Student: The target is a Rap1a immunity protein domain-containing protein from Sphingomonadaceae, and the binder is an 88-residue minibinder.

Target sequence: MHIVRPGTFTMPACLALAIATASPAAAQPRYETVAQFYRMCVDEAAKKVNGRCEAYLAGAAETLSAFGNGGNASGICGRGVQSGELSRIFLTWAPNNRHAANLPRLAGATMALRQRFPCRPAT

Starting binder: SNEEDLKELEKLAAELADALKKGEDIKEVAKKIKKTVEKNPEYFAAYMYDLFEYISDGEEALEEGDEETSKETGEKVEKLLKKIEKSQ

Where does the binder sit?

Tutor: Mainly on the target's helices, at Y38 and the stretch from R88 to R98, and on a loop at V42. Every structure and outcome here is predicted by computer, with no experimental check. Mutated positions are always the binder's, and the starting design is the current lead.

Student: The first trial has M to R at position 48, F to H at 52 and S to A at 70. What happens?

Tutor: M48 and F52 rest on target P95, F52 also meets N96 and makes a backbone hydrogen bond with R98, and S70 has no steady contact. The modelled interaction gets much weaker, with no reliable pose. Polar side chains may suit the nonpolar proline ring poorly.

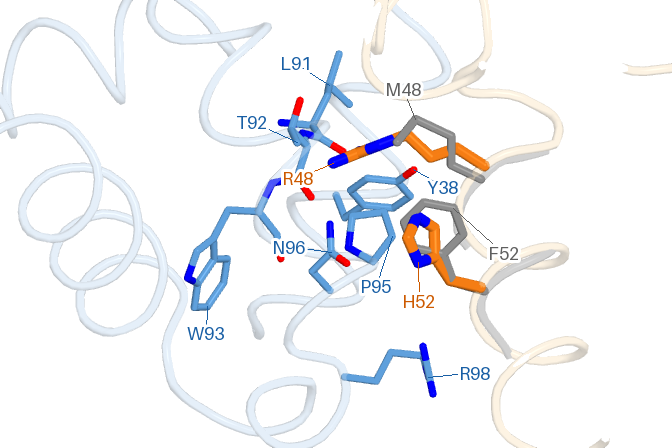
M to R at 48 and F to H at 52 near target P95, N96 and R98, with old side chains gray, new ones orange and target residues blue. In every panel, a dashed line is a polar contact in that particular model; the description keeps to bonds found in a majority of the models.

Student: What about K to Q at position 39, P to Q at 41 and F to D at 52?

Tutor: K39 has a backbone hydrogen bond with target R88, P41 lies against R88 and L91, and F52 covers P95. The predicted effect is strongly negative, and placement becomes uncertain. Losing two nonpolar rings probably costs packing.

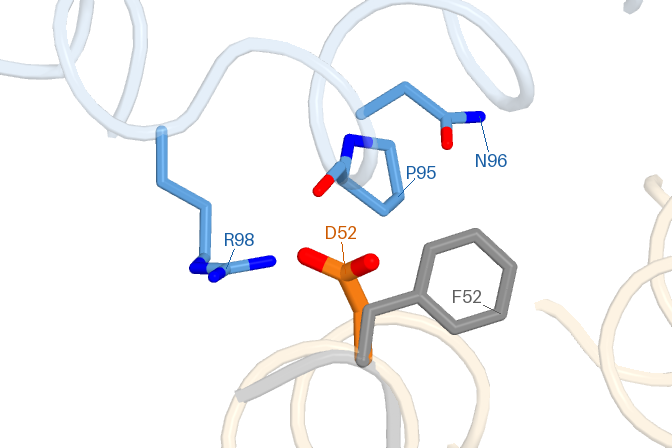
F to D at 52, with target P95, N96 and R98.

Student: And P to L at position 41 with Y to D at 49?

Tutor: P41 touches target R88 and L91, while Y49 nestles among Y38, A94, P95 and R98. The pair is predicted to impair binding severely. No dependable pose emerges, perhaps because a short, charged aspartate cannot fill the ring's space.

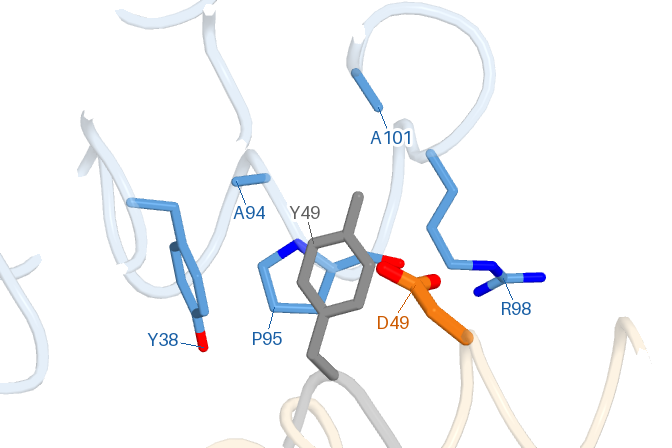
Y to D at 49, with target Y38, A94, P95 and R98.

Student: K to L at position 39, A to L at 45 and E to D at 53?

Tutor: K39 bonds to target R88 and E53 grazes R98. A45 sits against V42 and L91, with a backbone hydrogen bond to Y38. The modelled interaction weakens greatly, leaving the pose unresolved, and I cannot single out a cause.

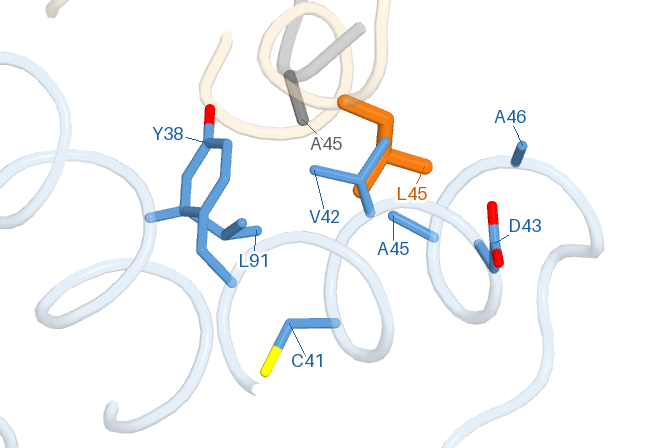
A to L at 45, with target Y38, V42 and L91.

Student: P to Q at position 41, E to I at 42 and S to Y at 56?

Tutor: P41 and E42 both lean on target L91, and S56 hydrogen-bonds to R98. Binding is predicted to suffer badly, without a settled pose. Glutamine may pack less well than proline, or tyrosine may be too long for serine's bond.

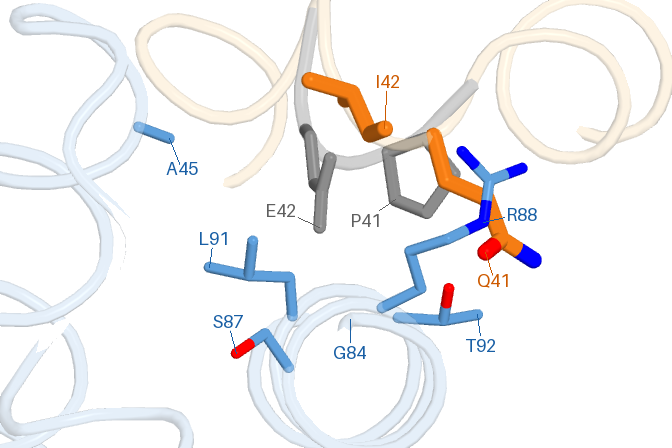
E to I at 42 and P to Q at 41, with target R88 and L91.

Student: How about E to S at position 38 and F to H at 52?

Tutor: E38 touches target T92 and hydrogen-bonds to N96, beside F52 on P95. The predicted effect is very negative, with no trustworthy placement. Serine may fall short of N96, and histidine offers less nonpolar surface.

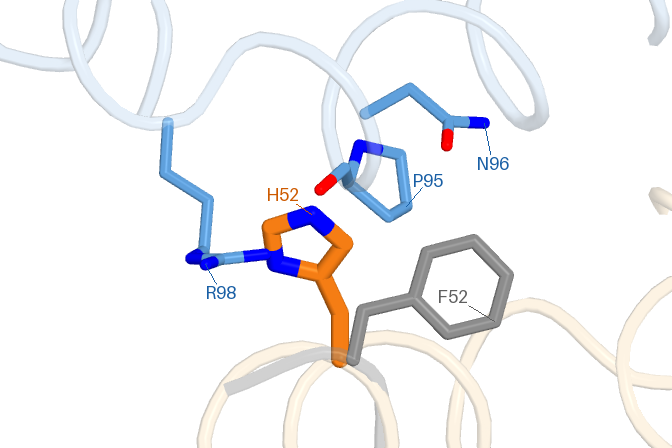
F to H at 52, with target P95, N96 and R98.

Student: P to V at position 41, E to V at 42 and Y to L at 49?

Tutor: The first two contact target L91, and Y49 lies between Y38 and R98. The modelled interaction gets far weaker and the pose is unclear. Greasiness alone seems insufficient, and leucine lacks tyrosine's flat face.

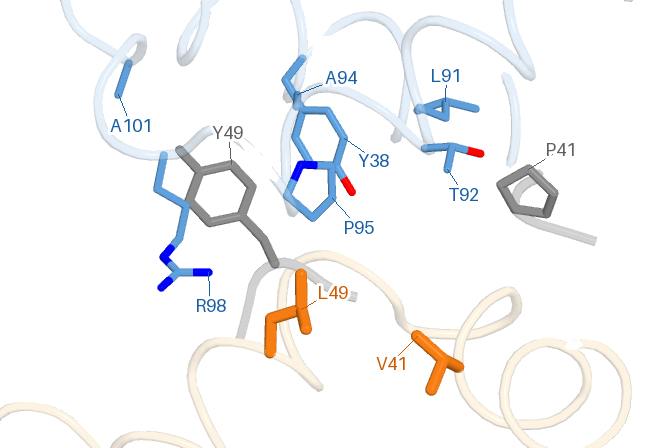
Y to L at 49 and P to V at 41, with target Y38, L91 and R98.

Student: A to F at both positions 45 and 46?

Tutor: A45 is close against target V42 and L91, and A46 just brushes V42. This is predicted to impair binding sharply. No convincing pose forms, possibly because two rings crowd a close approach.

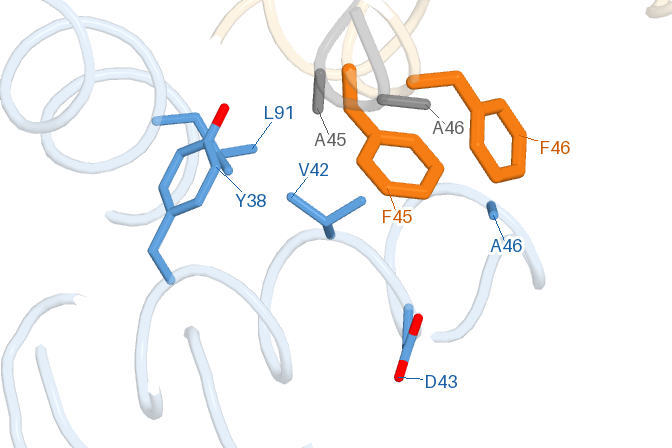
A to F at 45 and 46, with target Y38, V42 and L91.

Student: E to L at position 38, P to M at 41 and E to D at 53?

Tutor: E38 bonds to target N96, P41 meets R88 and L91, and E53 skims R98. Predicted binding drops steeply, with placement in doubt. Leucine's side chain cannot hydrogen-bond, and replacing rigid proline may disturb the start of its helix.

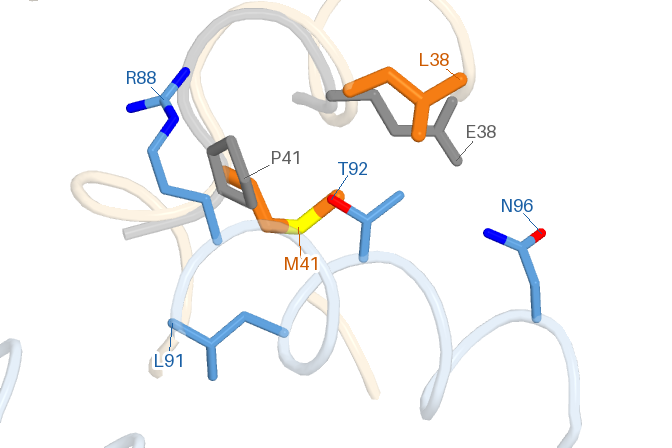
P to M at 41 and E to L at 38, with target R88, L91 and N96.

Student: K to R at position 34, N to I at 40 and E to M at 42?

Tutor: K34 and N40 scarcely reach target N96 and R88, respectively, and E42 rests on L91. The predicted effect is heavily negative, with no reliable pose. Removing an acid near R88 could contribute.

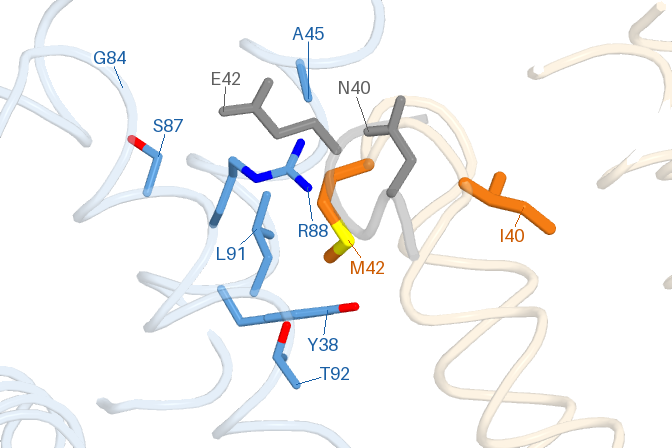
E to M at 42 and N to I at 40, with target R88 and L91.

Student: K to N at position 34 and E to Q at 42?

Tutor: Again, K34 grazes target N96 and E42 touches L91. The modelled interaction is much weaker and the pose undetermined. Glutamine keeps glutamate's shape, so charge may matter, though position 34 changes too.

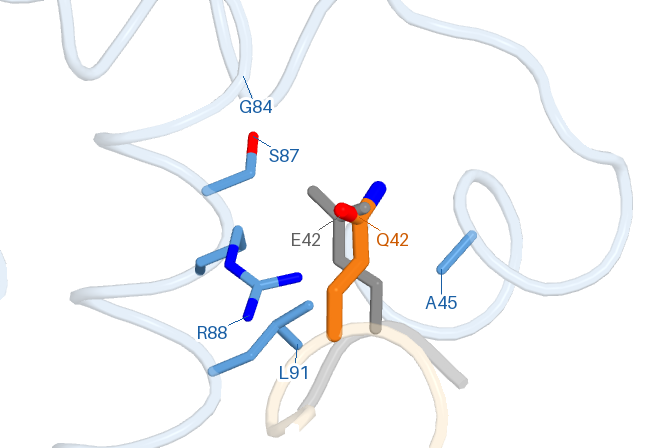
E to Q at 42, with target S87, R88 and L91.

Student: A to K at position 30 and F to Y at 52?

Tutor: A30 has no lasting contact, and F52 lies on target P95 and N96. The modelled interaction gets much stronger, and this becomes the current lead. K30 stays clear of the target, while Y52 keeps the packing but loses the backbone bond to R98. Binder K34 gains a hydrogen bond to N96, and binder E42 a salt bridge with R88. Tyrosine plausibly preserves the broad ring while adding a hydroxyl for a polar edge, but neither mutation is tested alone.

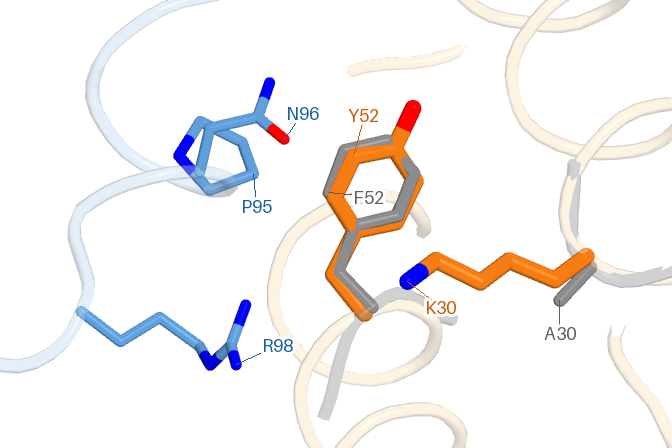
F to Y at 52 and A to K at 30, with target P95, N96 and R98.

Student: On that lead, E to R at position 38, E to R at 42 and A to V at 45?

Tutor: E38 bonds to target N96, E42 pairs with R88, and A45 meets Y38 and V42. These are predicted to impair binding greatly, with no clear pose. Arginine at 42 probably repels R88.

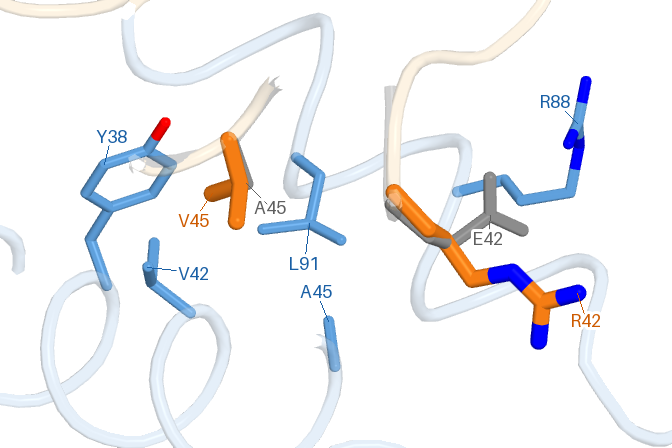
A to V at 45 and E to R at 42, with target Y38, V42 and R88.

Student: E to S at position 38, N to D at 40 and E to F at 42?

Tutor: E38 contacts target T92 and N96, N40 brushes R88, and E42 forms the salt bridge. The predicted effect is strongly negative and placement is unreliable. An acid at 40 apparently cannot make up for the two removed.

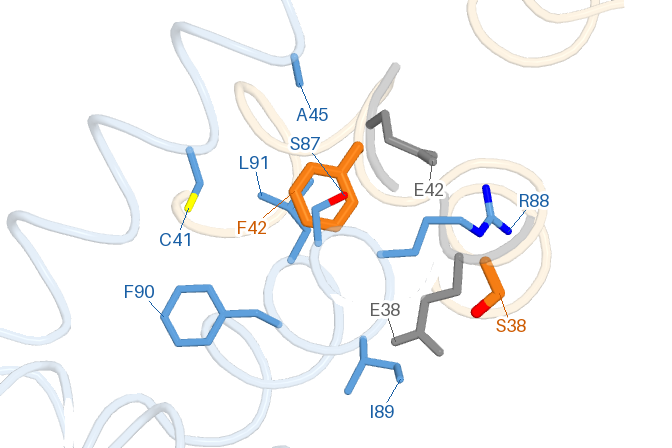
E to F at 42 and E to S at 38, with target R88 and L91.

Student: E to F at position 42, A to V at 46 and M to V at 48?

Tutor: E42 pairs with target R88, A46 skims V42, and M48 rests on P95. The modelled interaction weakens drastically, without a dependable pose. The salt bridge is impossible here too, and branched valine may strain the helix at 48.

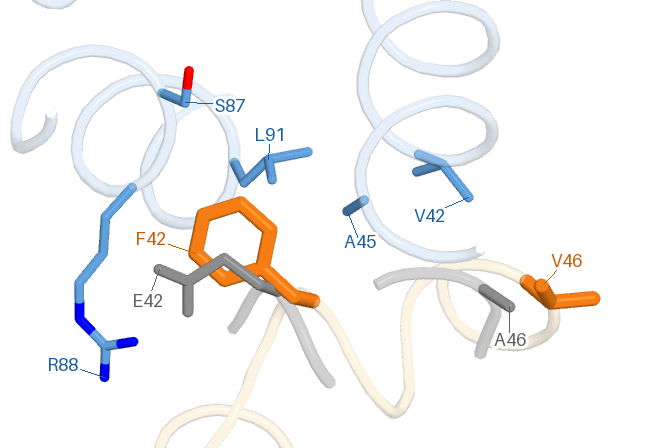
E to F at 42 and A to V at 46, with target V42, R88 and L91.

Student: M to A at position 48, Y to W at 49 and S to E at 56?

Tutor: M48 touches target P95, Y49 contacts Y38, P95 and R98, and S56 hydrogen-bonds to R98. The trio is predicted to improve binding and joins the current lead. A48 still touches P95, W49 spans A35, Y38, A94, R98 and A101, and E56 forms a salt bridge with R98. Binder E42, Y43 and A46 gain packing on target V49, K47 and E44, respectively, while binder E38 loses its contacts and E42 its salt bridge. The larger ring and the new charge pair may both help.

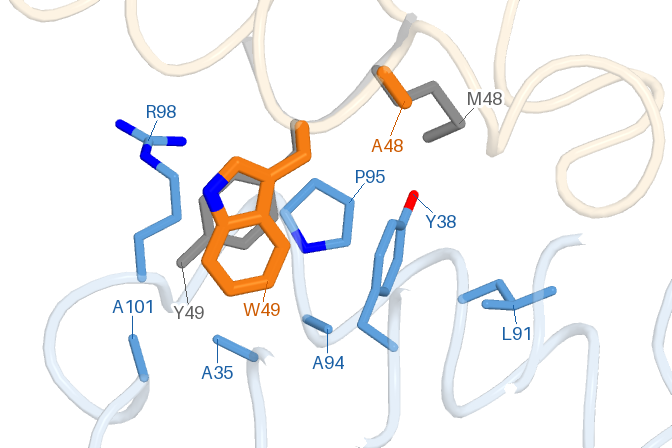
Y to W at 49 and M to A at 48, with target A35, Y38, P95, R98 and A101.

Student: From there, P to M at position 41, E to Y at 42 and A to F at 48?

Tutor: P41 rests on target L91 and A48 on P95. E42 lies against V49, R88 and L91 and hydrogen-bonds to S87. The predicted effect is very negative, with no settled pose. Bulky rings may not fit these spots.

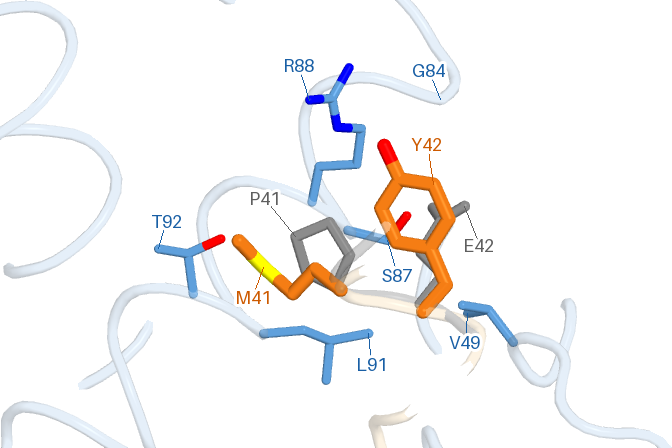
E to Y at 42 and P to M at 41, with target V49, S87, R88 and L91.

Student: L to K at position 6, A to L at 45 and E to S at 56?

Tutor: L6 grazes target K47, A45 meets Y38, V42 and L91, and E56 pairs with R98. The modelled interaction gets far weaker. K6 has no steady contact, L45 keeps alanine's partners, and S56 hardly reaches R98. Binder P41 and E42 come off L91, and E42 also leaves V49. The lost salt bridge may matter, and leucine may push its neighbours away.

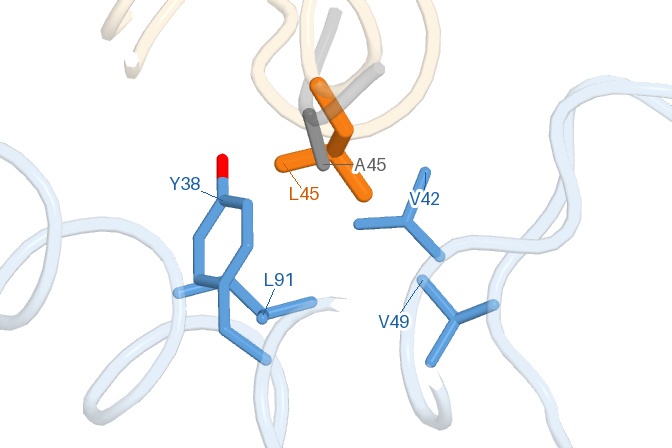
A to L at 45, with target Y38, V42, V49 and L91.

Student: Which design is best overall?

Tutor: The current lead, carrying K30, A48, W49, Y52 and E56. It has a confident modelled interface and is predicted to bind far better than the start.

Final binder: SNEEDLKELEKLAAELADALKKGEDIKEVKKKIKKTVEKNPEYFAAYAWDLYEYIEDGEEALEEGDEETSKETGEKVEKLLKKIEKSQ

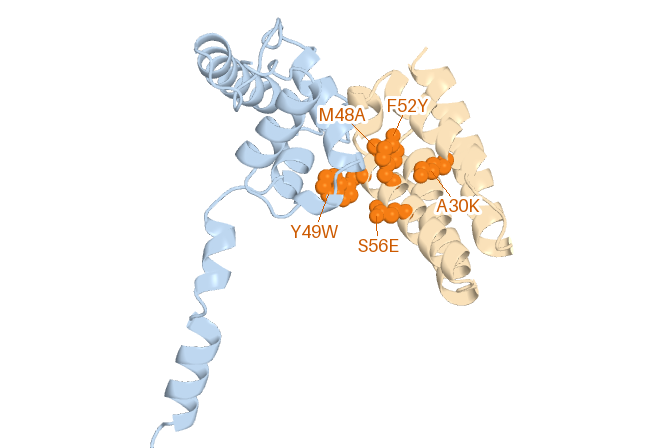
The final complex, with the target pale blue, the binder pale orange and the changed side chains as orange spheres.

Student: So what does this target want?

Tutor: The predictions favor large aromatics on the binder: tryptophan at 49 between target Y38 and R98, and tyrosine at 52 over P95 and N96. They favor glutamate at 56 facing R98 and at 42 beside S87 and R88, with proline at 41 on L91 and alanine at 45 and 48. They disfavor nonaromatic residues at 49, histidine or aspartate at 52, extra bulk at 45, and replacing P41 or E42. Because the mutations come in groups, each of these preferences is an inference.